The target, a DUF5611 family protein from Archaea: MKFDIKRGHGSSLEGDGLRKLMQDILGPVKEKDDGTLVTSFGATTQFEVKMLSKTVLSVVSESDKKASPEAMGESSKKYNKFMEAATGFNSKERTKRLKKKAKDGKL

The starting nanobody (VHH), numbered sequentially along its chain: EVQLVESGGGLVQAGGSLGLSCSASGLTFLRSSMGWYRQAPGKQREFVARISNDGKTYYADTVKGRFTISRDNAKNTVYLQMNSLKPEDTAVYYCSSHLEFFEFYWGQGTLVTVSS

Co-folded model of the target and the binder:
């Protein structure tokens, strides 16, 4: 899924910026051959992140479908903290942007 | 605003059956994973069942073969059919929803009491 990065915010993710942010908020990070960064946390078994441009973040995730409420809560908290720090948009703004893209067929 | 409203709870004898429903509003239902959790007195809330937006189902081992989760996307409703009920199934049952990992929401809960 593709997420907007607030204009001017993307420079903080360049170089090792994205990796460091993931390590600080989510946990230990591995890198795939194509430069995609991978981690796991809470109920999230696979969390893949790549900066596609200065304004676009690619996020793909898999979860434990039977996760406890505690694990789901950890995933939600860490995901929202990371995505706000990475994109510059809070949860409400990210949701609003995704709903608008869905209405416009631009997902 | 997201709202999840459970119904169908009540008193039932062991070995009996009960159907729960959860009506959802204010969310993108077709893109949401829907589920049921339960909380017995003095215990932590635990996973019961989940149905993904593509219709795949998942069950806790303690309910597998007895409980069936289903969804009606036209009515924005998720169902839990509970068969062969045991006193250990006594709990408040909560409907849940989430769009991937953004947020998840709880309903108010509906009490199911299974008497011996």
């Amino acid at each position: 899924m593709k997420f907007d990065i607030k204009r001017g915010h993307g420079s903080s993710l360049e170089g090792d910026g994205l990796r460091k942010l993931m390590q600080d908020i989510l946990g230990p990070v591995k890198e795939k051959d194509d430069g995609t960064l991978v981690t796991s946390f809470g109920a999230t078994t696979q969390f893949e992140v790549k900066m596609l441009s200065k304004t676009v973040l690619s996020v793909v995730s898999e979860s434990d479908k039977k996760a406890s409420p505690e694990a789901m809560g950890e995933s939600s908290k860490k995901y929202n903290k990371f995505m706000e720090a990475a994109t510059g948009f809070n949860s409400k703004e990210r949701t609003k942007r995704l709903k608008k893209k869905a209405k416009d067929g631009k997902l | 605003e997201v709202q999840l409203v459970e119904s169908g709870g009540g008193l039932v004898q062991a070995g009996g059956s009960l159907g729960l429903s959860c009506s959802a509003s204010g969310l993108t239902f077709l893109r949401s994973s829907m589920g049921w959790y339960r909380q017995a007195p003095g215990k932590q809330r635990e996973f019961v069942a989940r149905i993904s937006n593509d219709g795949k189902t998942y069950y806790a081992d303690t309910v597998k073969g007895r409980f069936t989760i289903s969804r009606d996307n036209a009515k924005n409703t998720v169902y839990l059919q509970m068969n062969s009920l045991k006193p250990e199934d006594t709990a408040v049952y909560y409907c849940s929803s989430h769009l991937e990992f953004f947020e998840f929401y709880w309903g108010q809960g509906t009490l199911v009491t299974v008497s011996s």

The target site spanned helical residues, including M72, S76, Y79, N80 and L98, strand residues, including M1 and S61 to S63, and loop residues K65 to A67. Nothing was tested in the laboratory, and all structures and effects on binding are model predictions. The starting nanobody, the first working design, could not be placed reliably on the target.

The first candidate carried R50K in CDR2, where the arginine had no assignable contacts. It ranked worse and was dropped. The lysine kept the positive charge, but the binding mode remained uncertain, leaving no structural explanation.

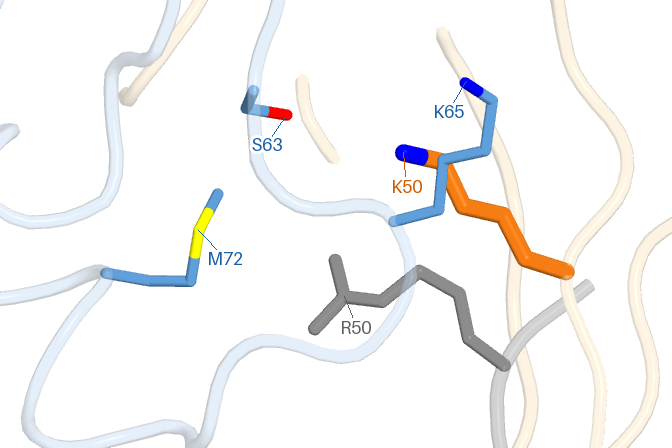
R50K near target S63, K65 and M72, with the old side chain in gray, the new in orange and target residues in blue. These views use one predicted model apiece and draw its polar contacts as dashes; the text follows the consensus of the predictions, so the two can differ.

Y58E/F104L replaced aromatic residues in CDR2 and CDR3, neither with established partners. The pair was predicted to be deleterious. No dependable placement emerged, and the effects of the two substitutions could not be separated.

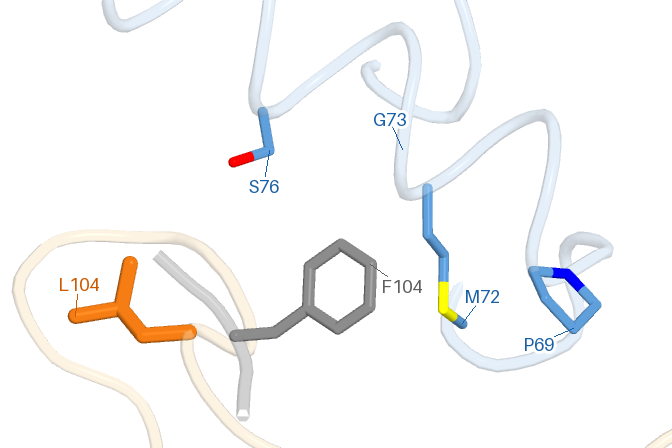
F104L with target P69, M72, G73 and S76.

Y58I put a branched aliphatic side chain in place of the same CDR2 tyrosine. Computed binding went down. The complex was still ill defined, although the result hinted that tyrosine suited this position better.

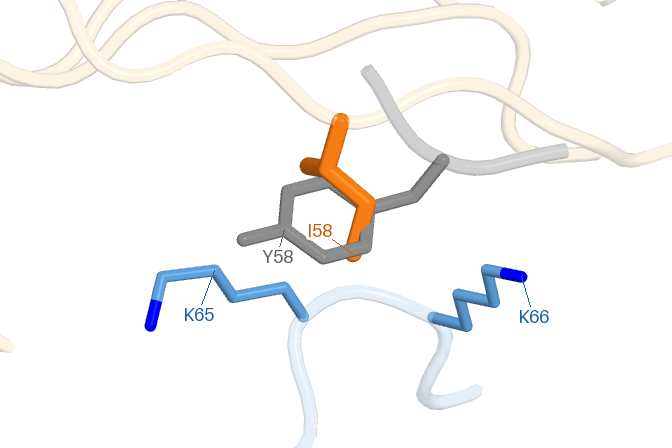
Y58I beside target K65 and K66.

F101Y added a hydroxyl to a CDR3 ring whose contacts were unknown. It was predicted to be neutral, left the orientation unresolved and was not kept.

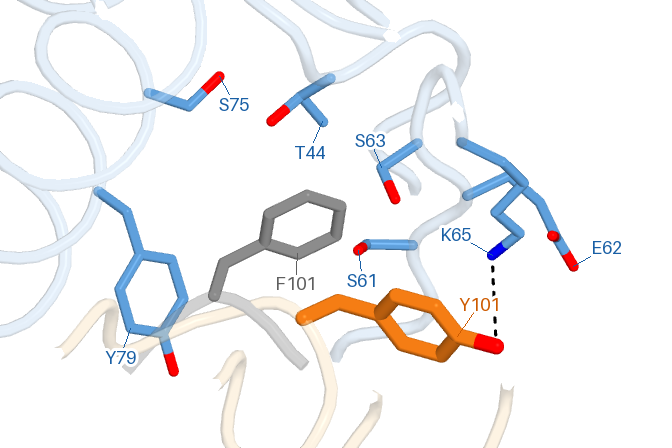
F101Y among target S61 to S63, K65 and Y79.

F104Y made the same chemical change at another CDR3 position with no defined contacts. This candidate ranked better and became the working design. The nanobody now adopted a credible pose, with Y104 resting against target M72 and S76. Tyrosine may suit this mixed surface by offering a ring to the methionine and a polar tip to its surroundings, though no hydrogen bond from the hydroxyl was identified.

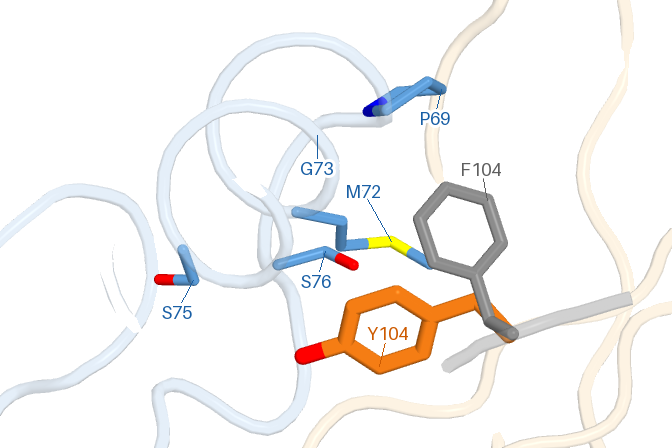
F104Y with target P69, M72, S75 and S76.

Y59F/Y104R altered that tyrosine together with Y59 of CDR2, whose backbone hydrogen-bonded to target K66. Computed binding fell sharply, and the candidate was discarded. The defined pose disappeared. A flexible, charged arginine was plausibly a poor substitute for a ring against M72, but Y59F may have contributed.

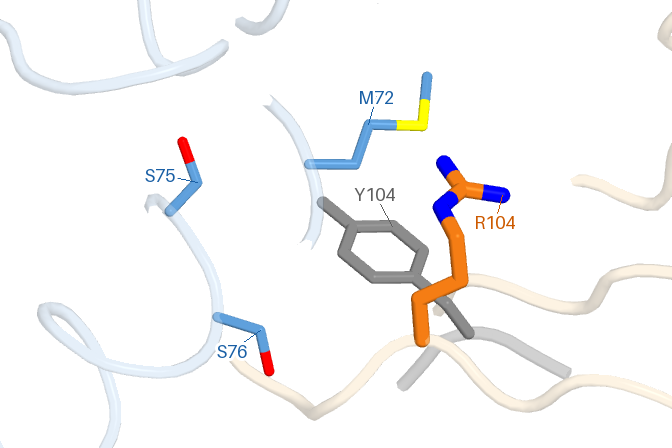
Y104R near target M72, S75 and S76.

In R31Y/F101G, the outgoing CDR1 arginine had only grazed target L107, while F101 had lain against target M1, F3 and Y79. The pair was predicted to be beneficial and was carried forward. Y31 settled against target A102 and L107, and the G101 backbone hydrogen-bonded to target S61 and Y79.

Nearby, binder L99 reached target L98, and binder E100 gained a hydrogen bond to S61 and a salt bridge with K65. Binder F102 lost its contacts with target T44, F47 and S76. Glycine probably let the loop rearrange, while tyrosine suited a nonpolar patch, but neither effect was isolated.

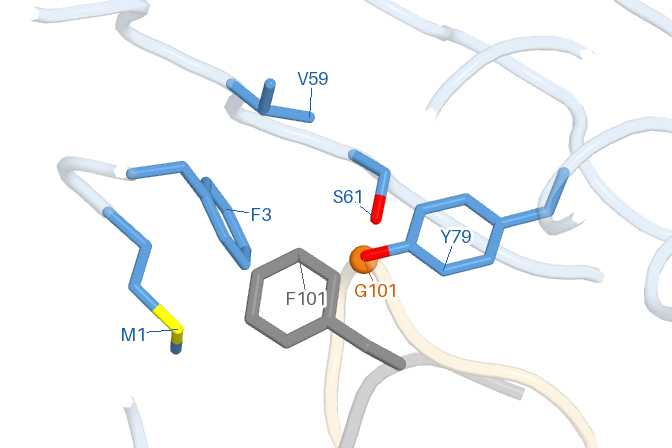
F101G with target M1, F3, S61 and Y79.

S52L/F102G/E103Q came next. S52 in CDR2 had no persistent partner, F102 touched target F3, Y79 and L98, and E103 lay against target S76 and N80, hydrogen-bonding to the latter. The combination was expected to enhance affinity and was adopted. L52 met target K65, presumably along its aliphatic stem, G102 merely brushed Y79, and Q103 kept the bond to N80 without a charge. Binder E100 lost its recently gained hydrogen bond and salt bridge. Added loop flexibility or the leucine contact may have outweighed these losses.

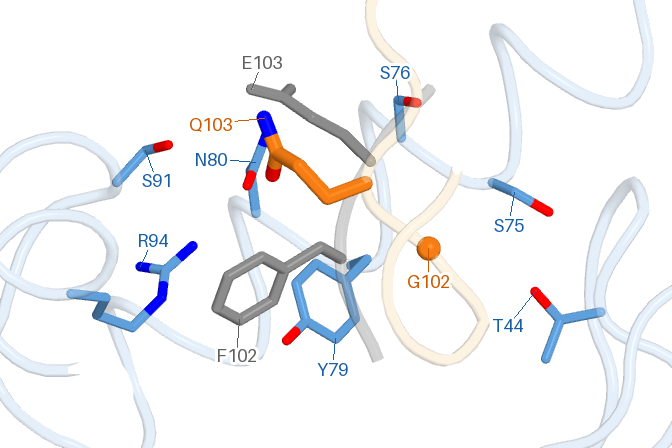
E103Q and F102G near target S76, Y79, N80 and S91.

T28P/M34T changed two CDR1 residues, a threonine in light contact with target L98 and a methionine with no lasting target contact. Computed binding went up, and both substitutions joined the working design. P28 skimmed target L98, K99 and A102, while T34 remained uninvolved. Such marginal contacts explained little, although proline may have stiffened the loop.

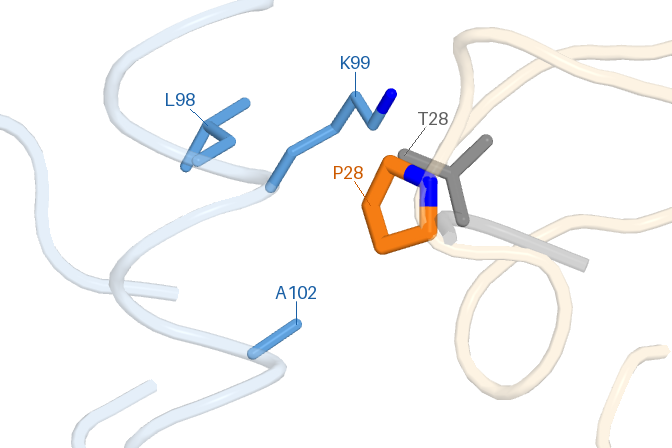
T28P beside target L98, K99 and A102.

G102F/Y104F restored two original CDR3 residues. G102 had scarcely reached target Y79, whereas Y104 by now lay against target A43, M72 and S75 and bonded to S76 through its backbone. The candidate was predicted to be strongly damaging and was rejected. F102 contacted T44, S75 and Y79 and made a backbone hydrogen bond to S76, while F104 retained only M72. The added ring may have displaced residue 104, or the missing hydroxyl may have loosened it.

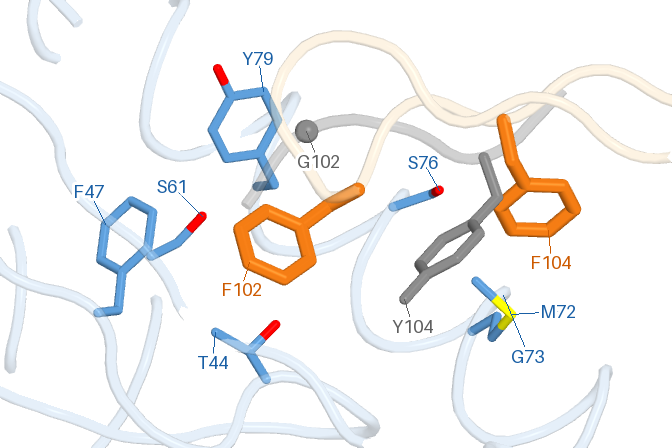
Y104F and G102F with target T44, M72, S76 and Y79.

Y105D replaced a CDR3 tyrosine that made glancing contact with target S91 and T95. It was predicted to be tolerated but was not retained. The aspartate found no regular partner, suggesting that the ring had contributed little.

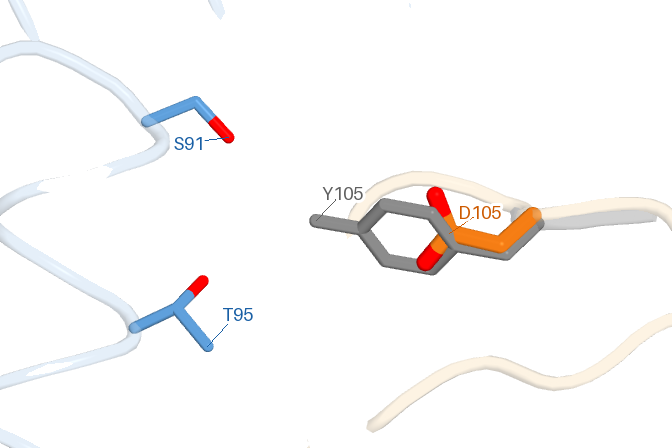
Y105D near target S91 and T95.

G101V/G102K/Y104E changed the glycine whose backbone bonded to target S61, the glycine beside target Y79 and the tyrosine against target M72. It ranked far worse and was set aside. The nanobody could no longer be positioned with confidence. Restricting the backbone, introducing charges and removing the ring could each have been responsible.

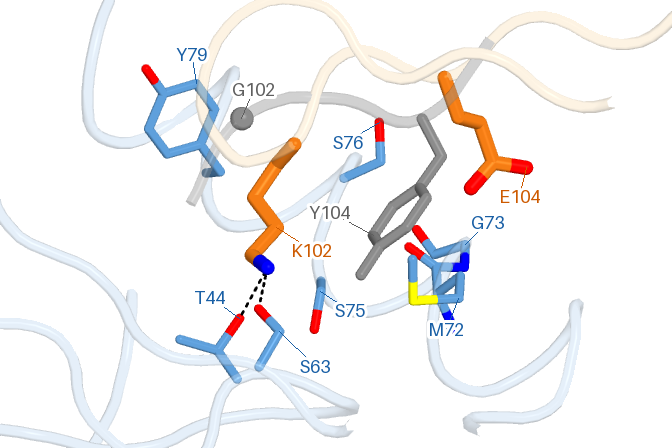
G102K and Y104E with target T44, M72, S76 and Y79.

R50E/Y59F involved two CDR2 residues. R50 lay along target K65 and hydrogen-bonded to its backbone, while the Y59 backbone bonded to target K66. The pair was expected to reduce affinity greatly and was not kept. Again no reliable pose remained. Glutamate could not donate a hydrogen bond to a backbone carbonyl, which may have mattered more than its attraction to lysine. Y59F, never tested alone, also remained suspect.

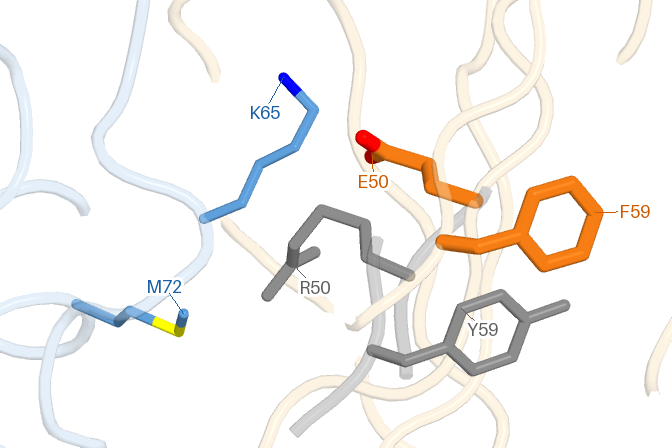
R50E and Y59F near target K65 and M72.

G101P/Y104F revisited the glycine bonded to target S61 and the tyrosine against target A43, M72 and S75. Computed binding dropped steeply, so the working design stood. P101 touched S61 and Y79 but lost the hydrogen bond, consistent with proline lacking a backbone NH. F104 kept M72 and its backbone bond to S76 but lost A43 and S75.

Binder E100 lost its backbone bond to S61, and Q103 lost its contacts with S76 and S91. New contacts from binder L99 to target L98, and from E100 to target F3 and Y79, evidently did not compensate for the shifted loop.

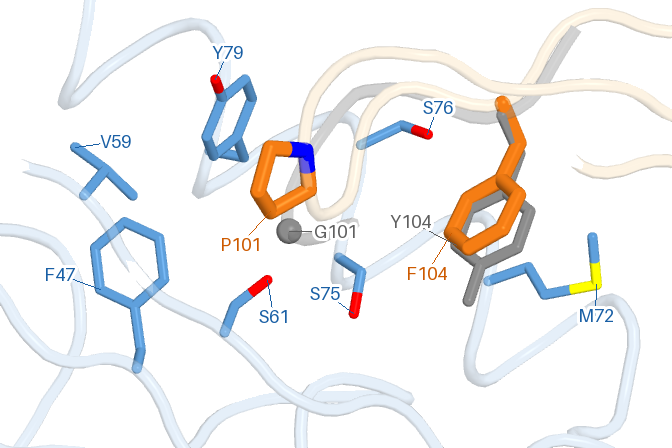
Y104F and G101P with target S61, M72, S76 and Y79.

E100W/Q103M exchanged polar CDR3 residues for hydrophobic ones. E100 had hydrogen-bonded to target S61 and S63, and Q103 to target N80 and S91. The candidate ranked about the same and was not adopted. W100 leaned on target M1 and L98, and M103 on S76, Y79 and N80. Nonpolar contact apparently offset the lost hydrogen bonds.

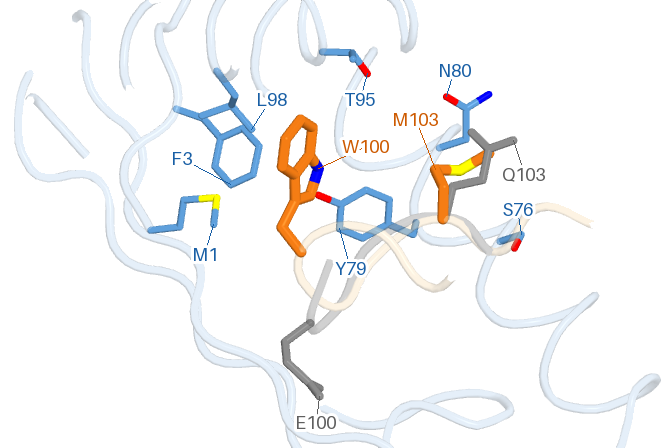
E100W and Q103M with target M1, S76, Y79, N80 and L98.

Y31Q/R50N replaced the tyrosine against target A102 and L107 and the arginine bonded to the backbone of target K65. It was predicted to be neutral and was not carried forward. Q31 kept L107, N50 preserved the backbone hydrogen bond, and binder Y58 gained contact with target K66. A positive charge at position 50 therefore seemed dispensable. Lysine, also a donor, had ranked worse in the starting design, so the donor's geometry may matter too.

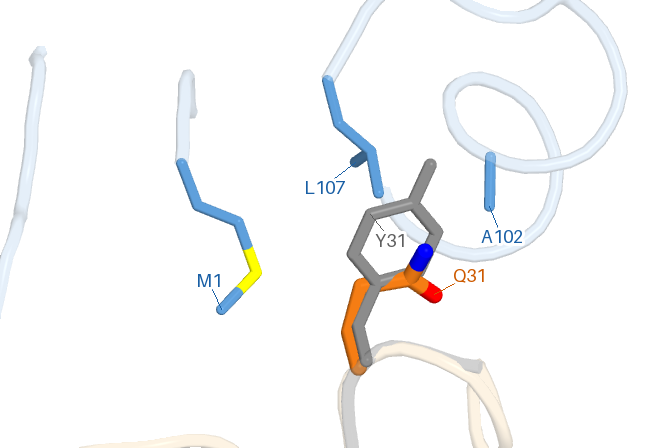
Y31Q near target M1, A102 and L107.

The best design overall carried T28P/R31Y/M34T/S52L/F101G/F102G/E103Q/F104Y. It ranked far better than the start, with a confidently predicted interface.

Its sequence: EVQLVESGGGLVQAGGSLGLSCSASGLPFLYSSTGWYRQAPGKQREFVARILNDGKTYYADTVKGRFTISRDNAKNTVYLQMNSLKPEDTAVYYCSSHLEGGQYYWGQGTLVTVSS

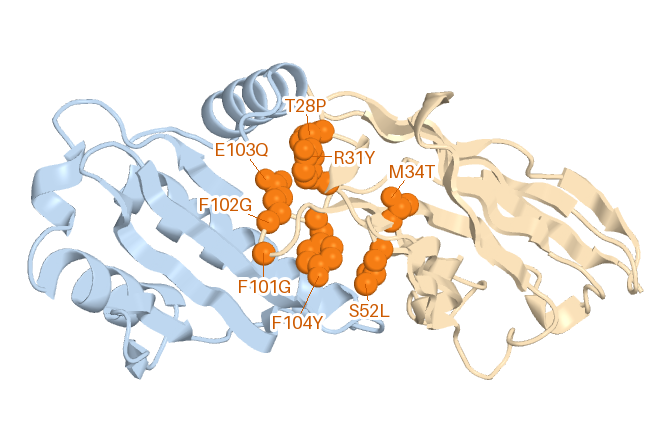
The final complex, with the target in pale blue, the binder in pale orange and substituted side chains as orange spheres.

The predictions favored an interface centered on CDR3, with tyrosine at binder position 104 against target A43, M72 and S75. This was the only gain traced to a single substitution. Framework residues Y37, R45 and W106 supported it around target P69 and M72. Glycines at 101 and 102 accompanied improvements, and the backbone at 100 and 101 bonded to target S61. Positions 100 and 103 accepted either polar or hydrophobic side chains when changed together, and position 105 tolerated aspartate.

In CDR2, the models favored arginine or asparagine at 50 to bond with the target K65 backbone, leucine at 52 and tyrosine at 58 against that lysine, and tyrosine at 59 beside K66. In CDR1, tyrosine or glutamine at 31 could reach target L107. The predictions argued against replacing Y104, filling the glycine positions again, placing glutamate at 50 or removing the Y59 hydroxyl, although each of these warnings came from substitutions tested in combination.